# Shaping a nanobody against a TonB C-terminal domain

How can one protein surface satisfy aromatic rings, charged side chains and exposed backbone at once? That is the problem posed by this site on a TonB C-terminal domain-containing protein from Aliidongia dinghuensis. Every structure and binding outcome here is computed, not measured.

Target: MFAQGLNGSADVDCTVTVEGMTKDCVVVSSTNESFAKAALEYVSGARYKPASRNGVPVEQTHHKFHIDFKMP

Starting nanobody: QVQLQESGGGLVQAGGSLRLSCAKSGRTSNLYSMGWFRQAPGKEREFVAAINWSSGSTNYADSVKGRFTILRDKGMNTAYLQMNSLEPEDTAVYYCAAEVQDDDPNSFTLFWGQGTQVTVSS

A model of the two together, with the target as the first chain:
């Protein structure tokens, strides 16, 4: 997949905590299973800016990530 | 556009250390994070580590916590993976990843390197 230079994508739905961590992540759609697994793994391990209300971080459920994969 | 220059792989005996580097170049983009995945022969790809580019906040897979350290040099647009106490189970191709936030704030493009082989002999 990656060795062949193929592009792909996945959509992942997570809860983003006030600390910017992700939890309860699920793949909503993808171009194939390999990209679904890669997106889930990366998004689950990465940190993202939490939602805020009046400058205060709030937990956001059902935050949707769209991840495009490209080999340079 | 975005280019990733990976280096630092090789052959090492168990208990040894290696340091991987990944330098990002290309047109200016909204670099959000950098990190590594790895894939051993016959196994599924697994997340290793990532570092948030602005804050420096790190995250590690449980299998590497305490042994691997991810670092960044913002001036060089380079991430490093310091791998200590290497075990034969760490043998894999290590792929650098760079996460760029697209114009849509909920959309990201994840660029992958070509990979570098790490082989840990017993």
């Amino acid at each position: 997949m990656f060795a062949q230079g193929l592009n792909g994508s996945a959509d992942v739905d997570c809860t983003v905590t006030v600390e910017g961590m992700t939890k309860d992540c699920v793949v909503v759609s993808s171009t194939n299973e390999s990209f679904a697994k890669a997106a889930l793994e990366y998004v689950s391990g990465a940190r993202y800016k939490p939602a805020s209300r009046n400058g205060v971080p709030v937990e956001q459920t059902h935050h949707k990530f769209h991840i495009d994969f490209k080999m340079p | 556009q975005v280019q990733l220059q990976e280096s630092g792989g090789g052959l090492v005996q168990a208990g040894g250390s290696l340091r991987l580097s990944c330098a990002k170049s290309g047109r200016t983009s909204n670099l959000y994070s950098m990190g590594w995945f790895r894939q051993a022969p016959g196994k599924e790809r697994e997340f290793v580590a990532a570092i948030n580019w602005s804050s420096g906040s790190t995250n590690y897979a449980d299998s590497v916590k305490g042994r691997f350290t991810i670092l960044r040099d913002k001036g060089m647009n380079t991430a490093y993976l310091q791998m200590n106490s290497l075990e034969p189970e760490d043998t894999a191709v290590y792929y650098c990843a760079a996460e760029v936030q697209d114009d849509d704030p909920n959309s990201f493009t994840l660029f992958w390197g070509q990979g570098t082989q790490v082989t840990v002999s017993s």

Numbering is sequential along each chain rather than following an antibody scheme. Target residues are marked as such; all others are the nanobody's. Each variant is built from and compared with the incumbent, the best design so far.

## 1. Positions 59 and 107

Problem: What does N59->I/S107->R do in CDR2 and CDR3?

Solution: The variant is predicted to bind worse. R107 adds a hydrogen bond to target H66 and a salt bridge to target D68, but I59 cannot keep asparagine's hydrogen bond to the target G45 backbone. That loss may outweigh the gains, though neither replacement is isolated.

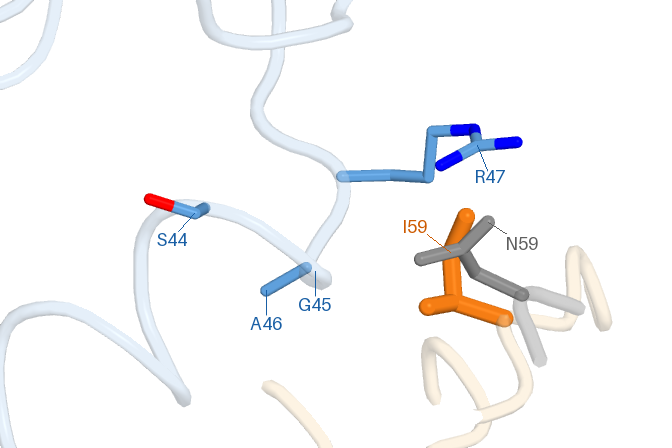
N59->I beside target G45 and R47, with the old side chain gray, the new one orange and target residues blue. Only one of the repeated predictions is pictured each time, with dashes for its possible hydrogen bonds; some don't hold up in repeat predictions, and the text doesn't count them.

## 2. Positions 32 and 106

Problem: How does Y32->W/N106->D, in CDR1 and CDR3, fare?

Solution: The predicted effect is positive, and this variant becomes the incumbent. W32 still rests against target Y48, while its backbone hydrogen-bond partner switches from target K49 to R47. D106 keeps asparagine's bonds to target H63 and the H66 backbone. Either replacement could be responsible.

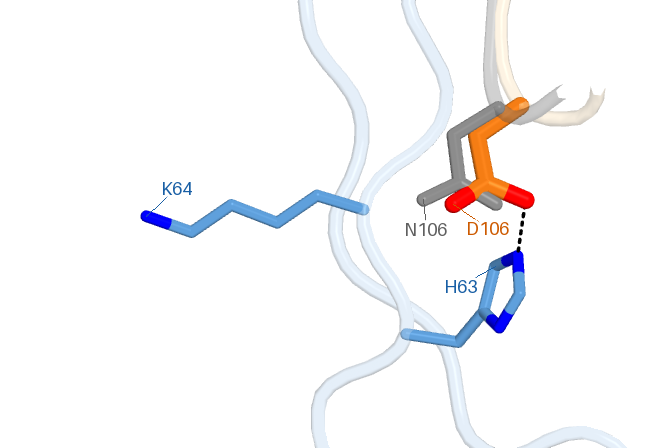
N106->D with target H63 and K64.

## 3. Positions 102 and 110

Problem: What follows from D102->N/L110->F in CDR3?

Solution: A much weaker binder is expected. N102 removes a negative charge near target D68. F110 keeps leucine's contacts with target Y42 and F69 and also reaches I67, but S107 loses touch with target H66. The larger ring may disturb the loop's fit.

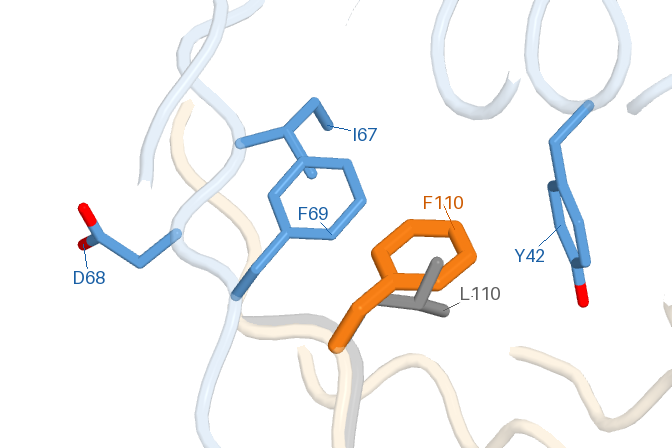
L110->F among target Y42, I67 and F69.

## 4. Position 32

Problem: What happens with W32->I?

Solution: It is predicted to be harmful. Isoleucine hardly reaches target Y48 and cannot hydrogen-bond to the target R47 backbone. A large ring with a polar group seems better suited here.

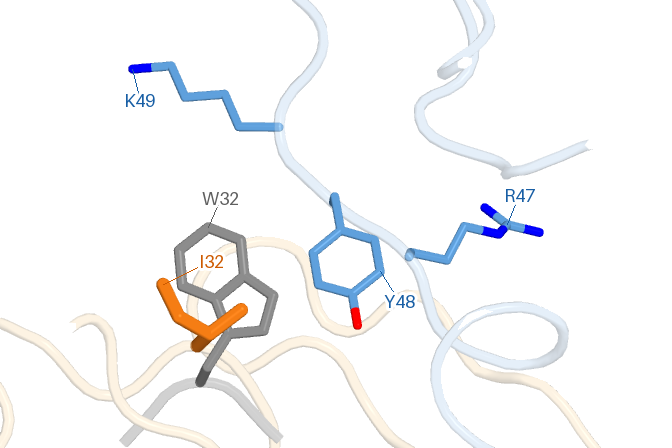
W32->I near target R47 and Y48.

## 5. Position 102

Problem: What does D102->N do alone?

Solution: It is predicted to be helpful and joins the incumbent. Neutral asparagine scarcely contacts target D68, so the gain probably comes from relieving repulsion between like charges. This also points to L110->F as the liability in variant 3.

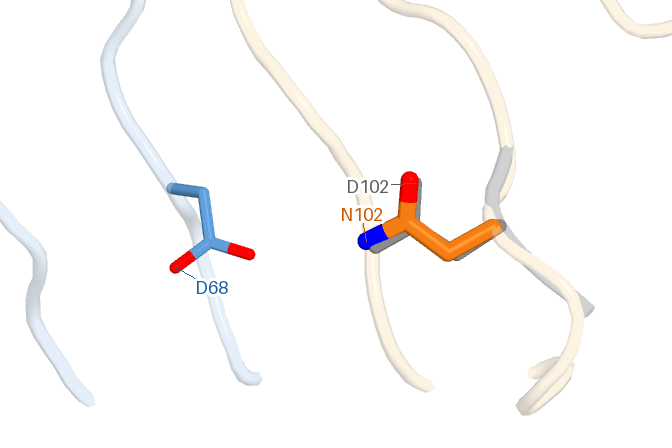
D102->N near target D68.

## 6. Positions 59 and 111

Problem: How does N59->D/F111->Q compare?

Solution: The predicted effect is strongly negative. Aspartate lacks asparagine's donor group and loses the bond to the target G45 backbone. In CDR3, Q111 gives up the ring's packing against target K70. Both losses may matter.

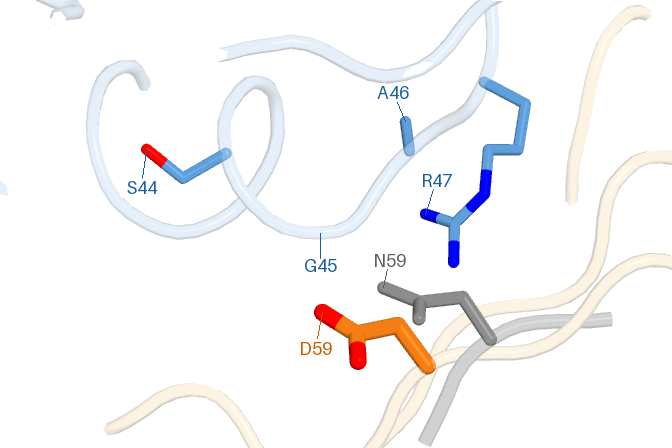
N59->D beside target G45.

## 7. Positions 99 and 110

Problem: What comes of E99->L/L110->H in CDR3?

Solution: The variant is predicted to bind far worse. L99 still touches target Y42 but loses glutamate's packing and hydrogen bond with target Y48. H110 gains a hydrogen bond to target Y42, yet the pose shifts, and W32, S33 and N59 lose their original hydrogen bonds. New bonds elsewhere apparently do not compensate.

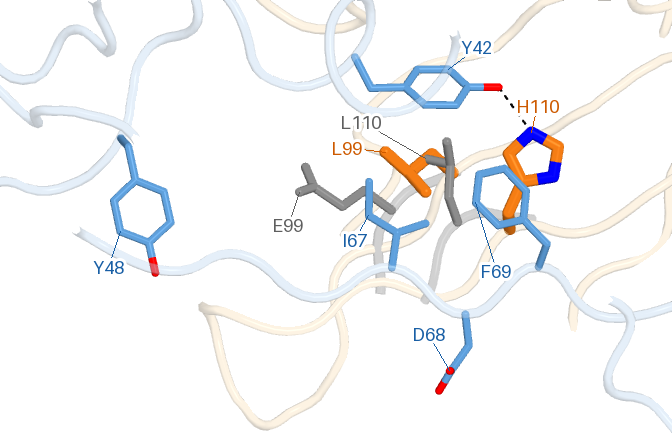
E99->L/L110->H with target Y42, Y48 and F69.

## 8. Positions 32 and 99

Problem: What is the effect of W32->Y/E99->L?

Solution: The pair is predicted to be very harmful. Y32 trades the target R47 backbone for its earlier partner, target K49, and L99 again lets go of target Y48. The shared replacement makes E99->L a suspect, without proving it.

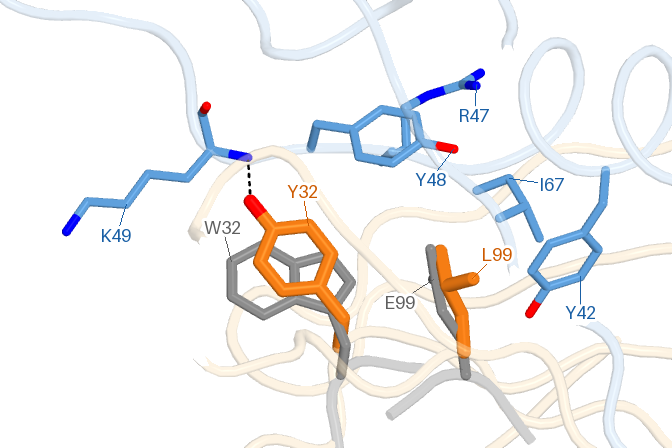
W32->Y/E99->L around target R47, Y48 and K49.

## 9. Position 59

Problem: How does N59->Q fare?

Solution: A weaker binder is expected. Glutamine still lies against target G45 but loses the hydrogen bond to its backbone, as isoleucine and aspartate do. The bond seems to need both an amide and asparagine's shorter reach.

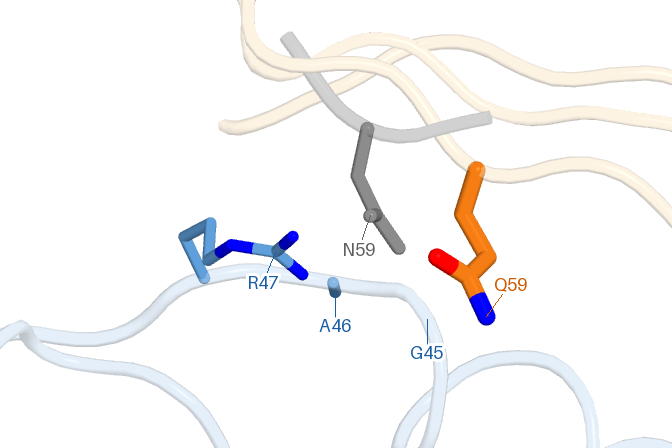
N59->Q beside target G45.

## 10. Position 111

Problem: What does F111->L do?

Solution: The predicted effect is negative. Leucine still meets target K70, but T109 no longer rests on target D68. The flat ring may cover lysine's hydrocarbon stem better and steady the neighboring residues.

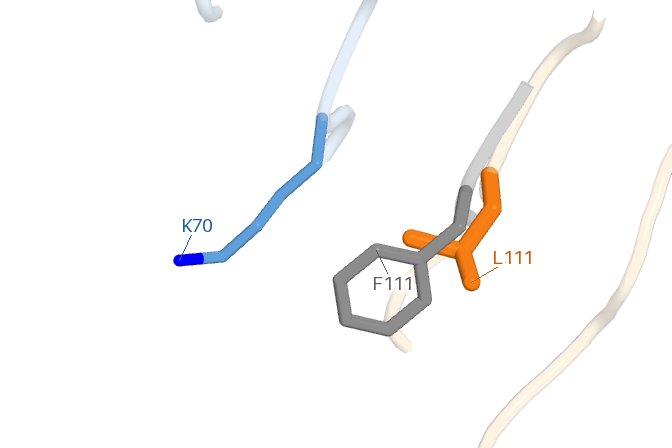
F111->L against target K70.

## 11. Position 108

Problem: What follows from F108->N in CDR3?

Solution: It is predicted to bind much worse. Backbone bonds to target H66 and D68 survive, but the packing against target Y48, F65 and I67 disappears. A small amide apparently cannot fill this hydrophobic patch.

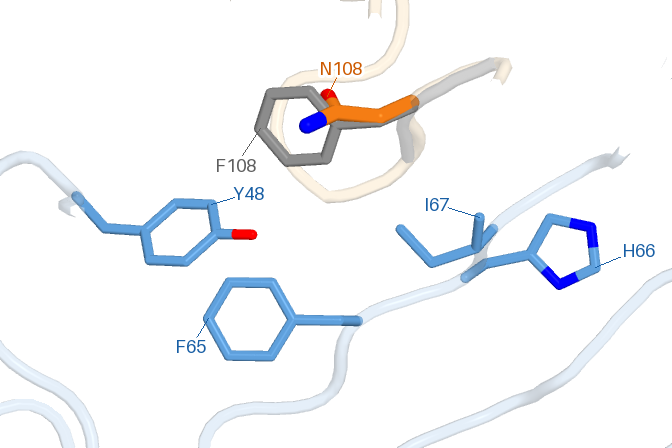
F108->N among target Y48, F65 and I67.

## 12. Position 106

Problem: How does D106->Q compare?

Solution: It is predicted to be harmless but no better, so D106 stays. Glutamine exchanges the hydrogen bond to target H63 for one to the target K64 backbone, keeping the backbone pairing with target H66. Negative charge seems dispensable here.

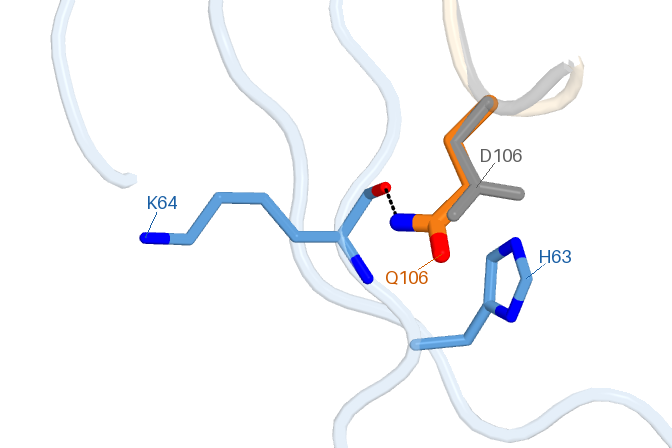
D106->Q with target H63 and K64.

## 13. Positions 35 and 107

Problem: What happens with G35->D/S107->N, in CDR1 and CDR3?

Solution: The predicted effect is strongly negative, and no reliable binding arrangement emerges. In the incumbent, G35 only grazes target Y42 and S107 lies against target H66. Either larger side chain might crowd the interface, but this remains conjecture.

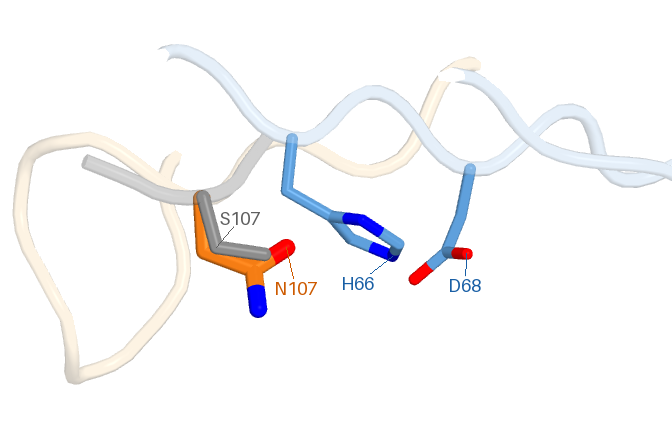
S107->N near target H66 and D68.

## 14. Position 108

Problem: What comes of F108->S?

Solution: A far weaker binder is expected. Serine hardly touches target F65, H66 and I67, and W32 loses its bond to the target R47 backbone. As with asparagine, the missing hydrophobic bulk is the likely cause.

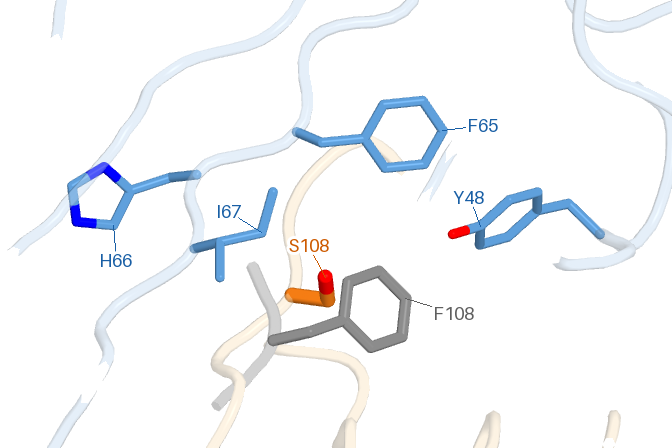
F108->S among target Y48, F65 and I67.

## 15. Position 107

Problem: What does S107->T do?

Solution: It is predicted to be very harmful. Threonine adds just a methyl group and rests on target H66 as serine does, so the contacts do not explain the result.

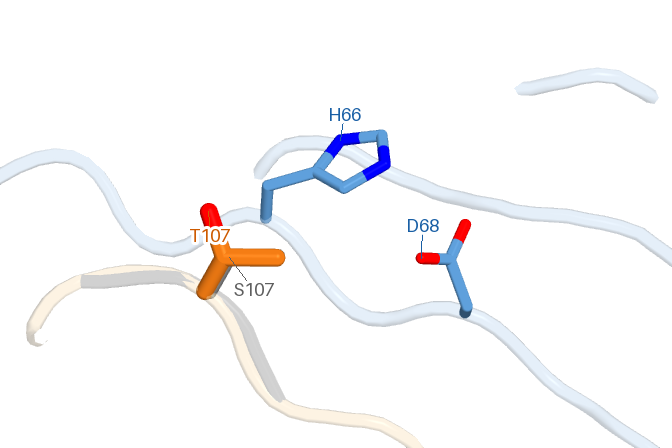
S107->T near target H66 and D68.

## 16. Position 33

Problem: How does S33->V in CDR1 fare?

Solution: Binding is predicted to be far worse, with no trustworthy placement of the nanobody. Valine lacks the hydroxyl that bonds S33 to target Y42 and is also bulkier; either difference could matter.

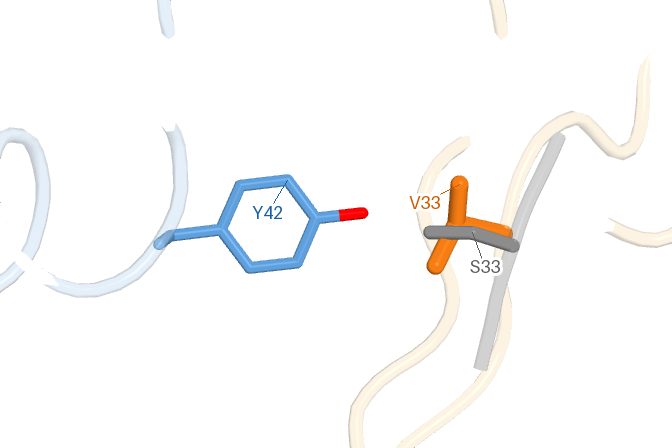
S33->V beside target Y42.

## 17. Positions 33 and 99

Problem: What is the effect of S33->A/E99->L?

Solution: The variant is expected to be a much weaker binder. Both residues touch target Y42, but the hydrogen bonds from S33 to target Y42 and from E99 to target Y48 are gone. W32 and N59 also lose their bonds to the target backbone. Nonpolar contact seems a poor substitute, though the blame cannot be divided.

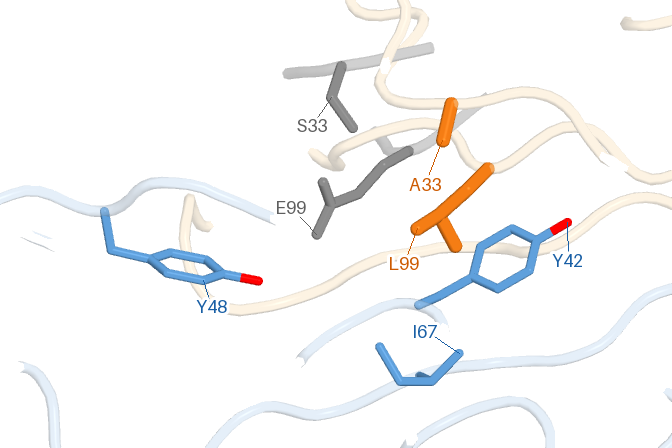
S33->A/E99->L with target Y42 and Y48.

## 18. Positions 52 and 108

Problem: What follows from N52->R/F108->L, in CDR2 and CDR3?

Solution: The pair is predicted to be very harmful, and the complex cannot be modelled with confidence. N52 sits just within reach of target R47, which arginine might repel. Leucine might underfill the hydrophobic patch that F108 covers. Neither explanation is tested separately.

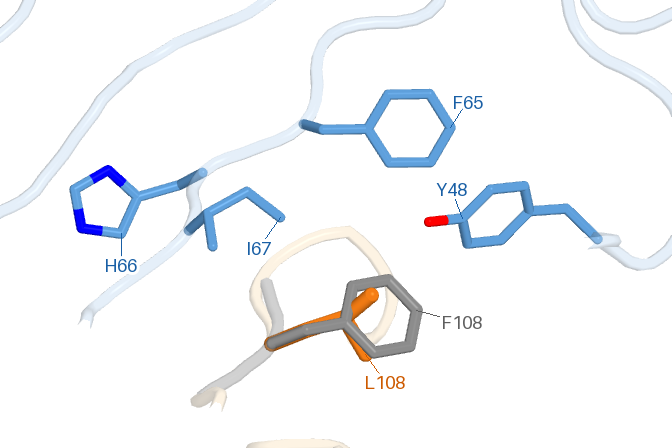
F108->L among target Y48, F65 and I67.

## What the target wants

The best design carries Y32->W/D102->N/N106->D. It is predicted to bind far better than the starting nanobody, with a confidently modelled interface.

Final nanobody: QVQLQESGGGLVQAGGSLRLSCAKSGRTSNLWSMGWFRQAPGKEREFVAAINWSSGSTNYADSVKGRFTILRDKGMNTAYLQMNSLEPEDTAVYYCAAEVQNDDPDSFTLFWGQGTQVTVSS

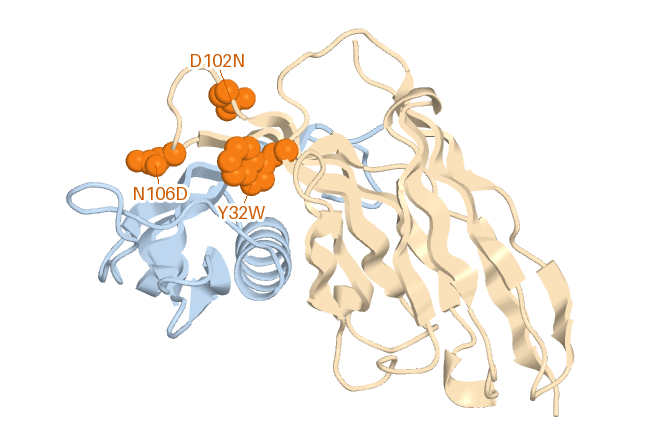
The final complex, with the target pale blue, the nanobody pale orange and side chains that differ from the start as orange spheres.

The predictions favor a CDR3 that pairs like a strand with the backbone of target H66, D68 and K70, through residues 106, 108, 110 and 112. Along it, they favor phenylalanine at 108 against target Y48, F65 and I67, leucine at 110 against target Y42 and F69, and phenylalanine at 111 over target K70. Position 107 does best as serine, while 106 accepts aspartate or glutamine.

Around this core, they favor precisely placed hydrogen bonds: S33 to target Y42, E99 to target Y48, and W32 and N59 to the backbone of target R47 and G45, respectively. The case for E99 rests only on paired replacements. Framework F37 against target Y42 and the salt bridge from E44 to target K37 contribute contacts but remain untested.

The predictions disfavor negative charge at 102 near target D68, small polar residues at 108, extra bulk at 107 or 110, and giving up these hydrogen bonds for nonpolar contact.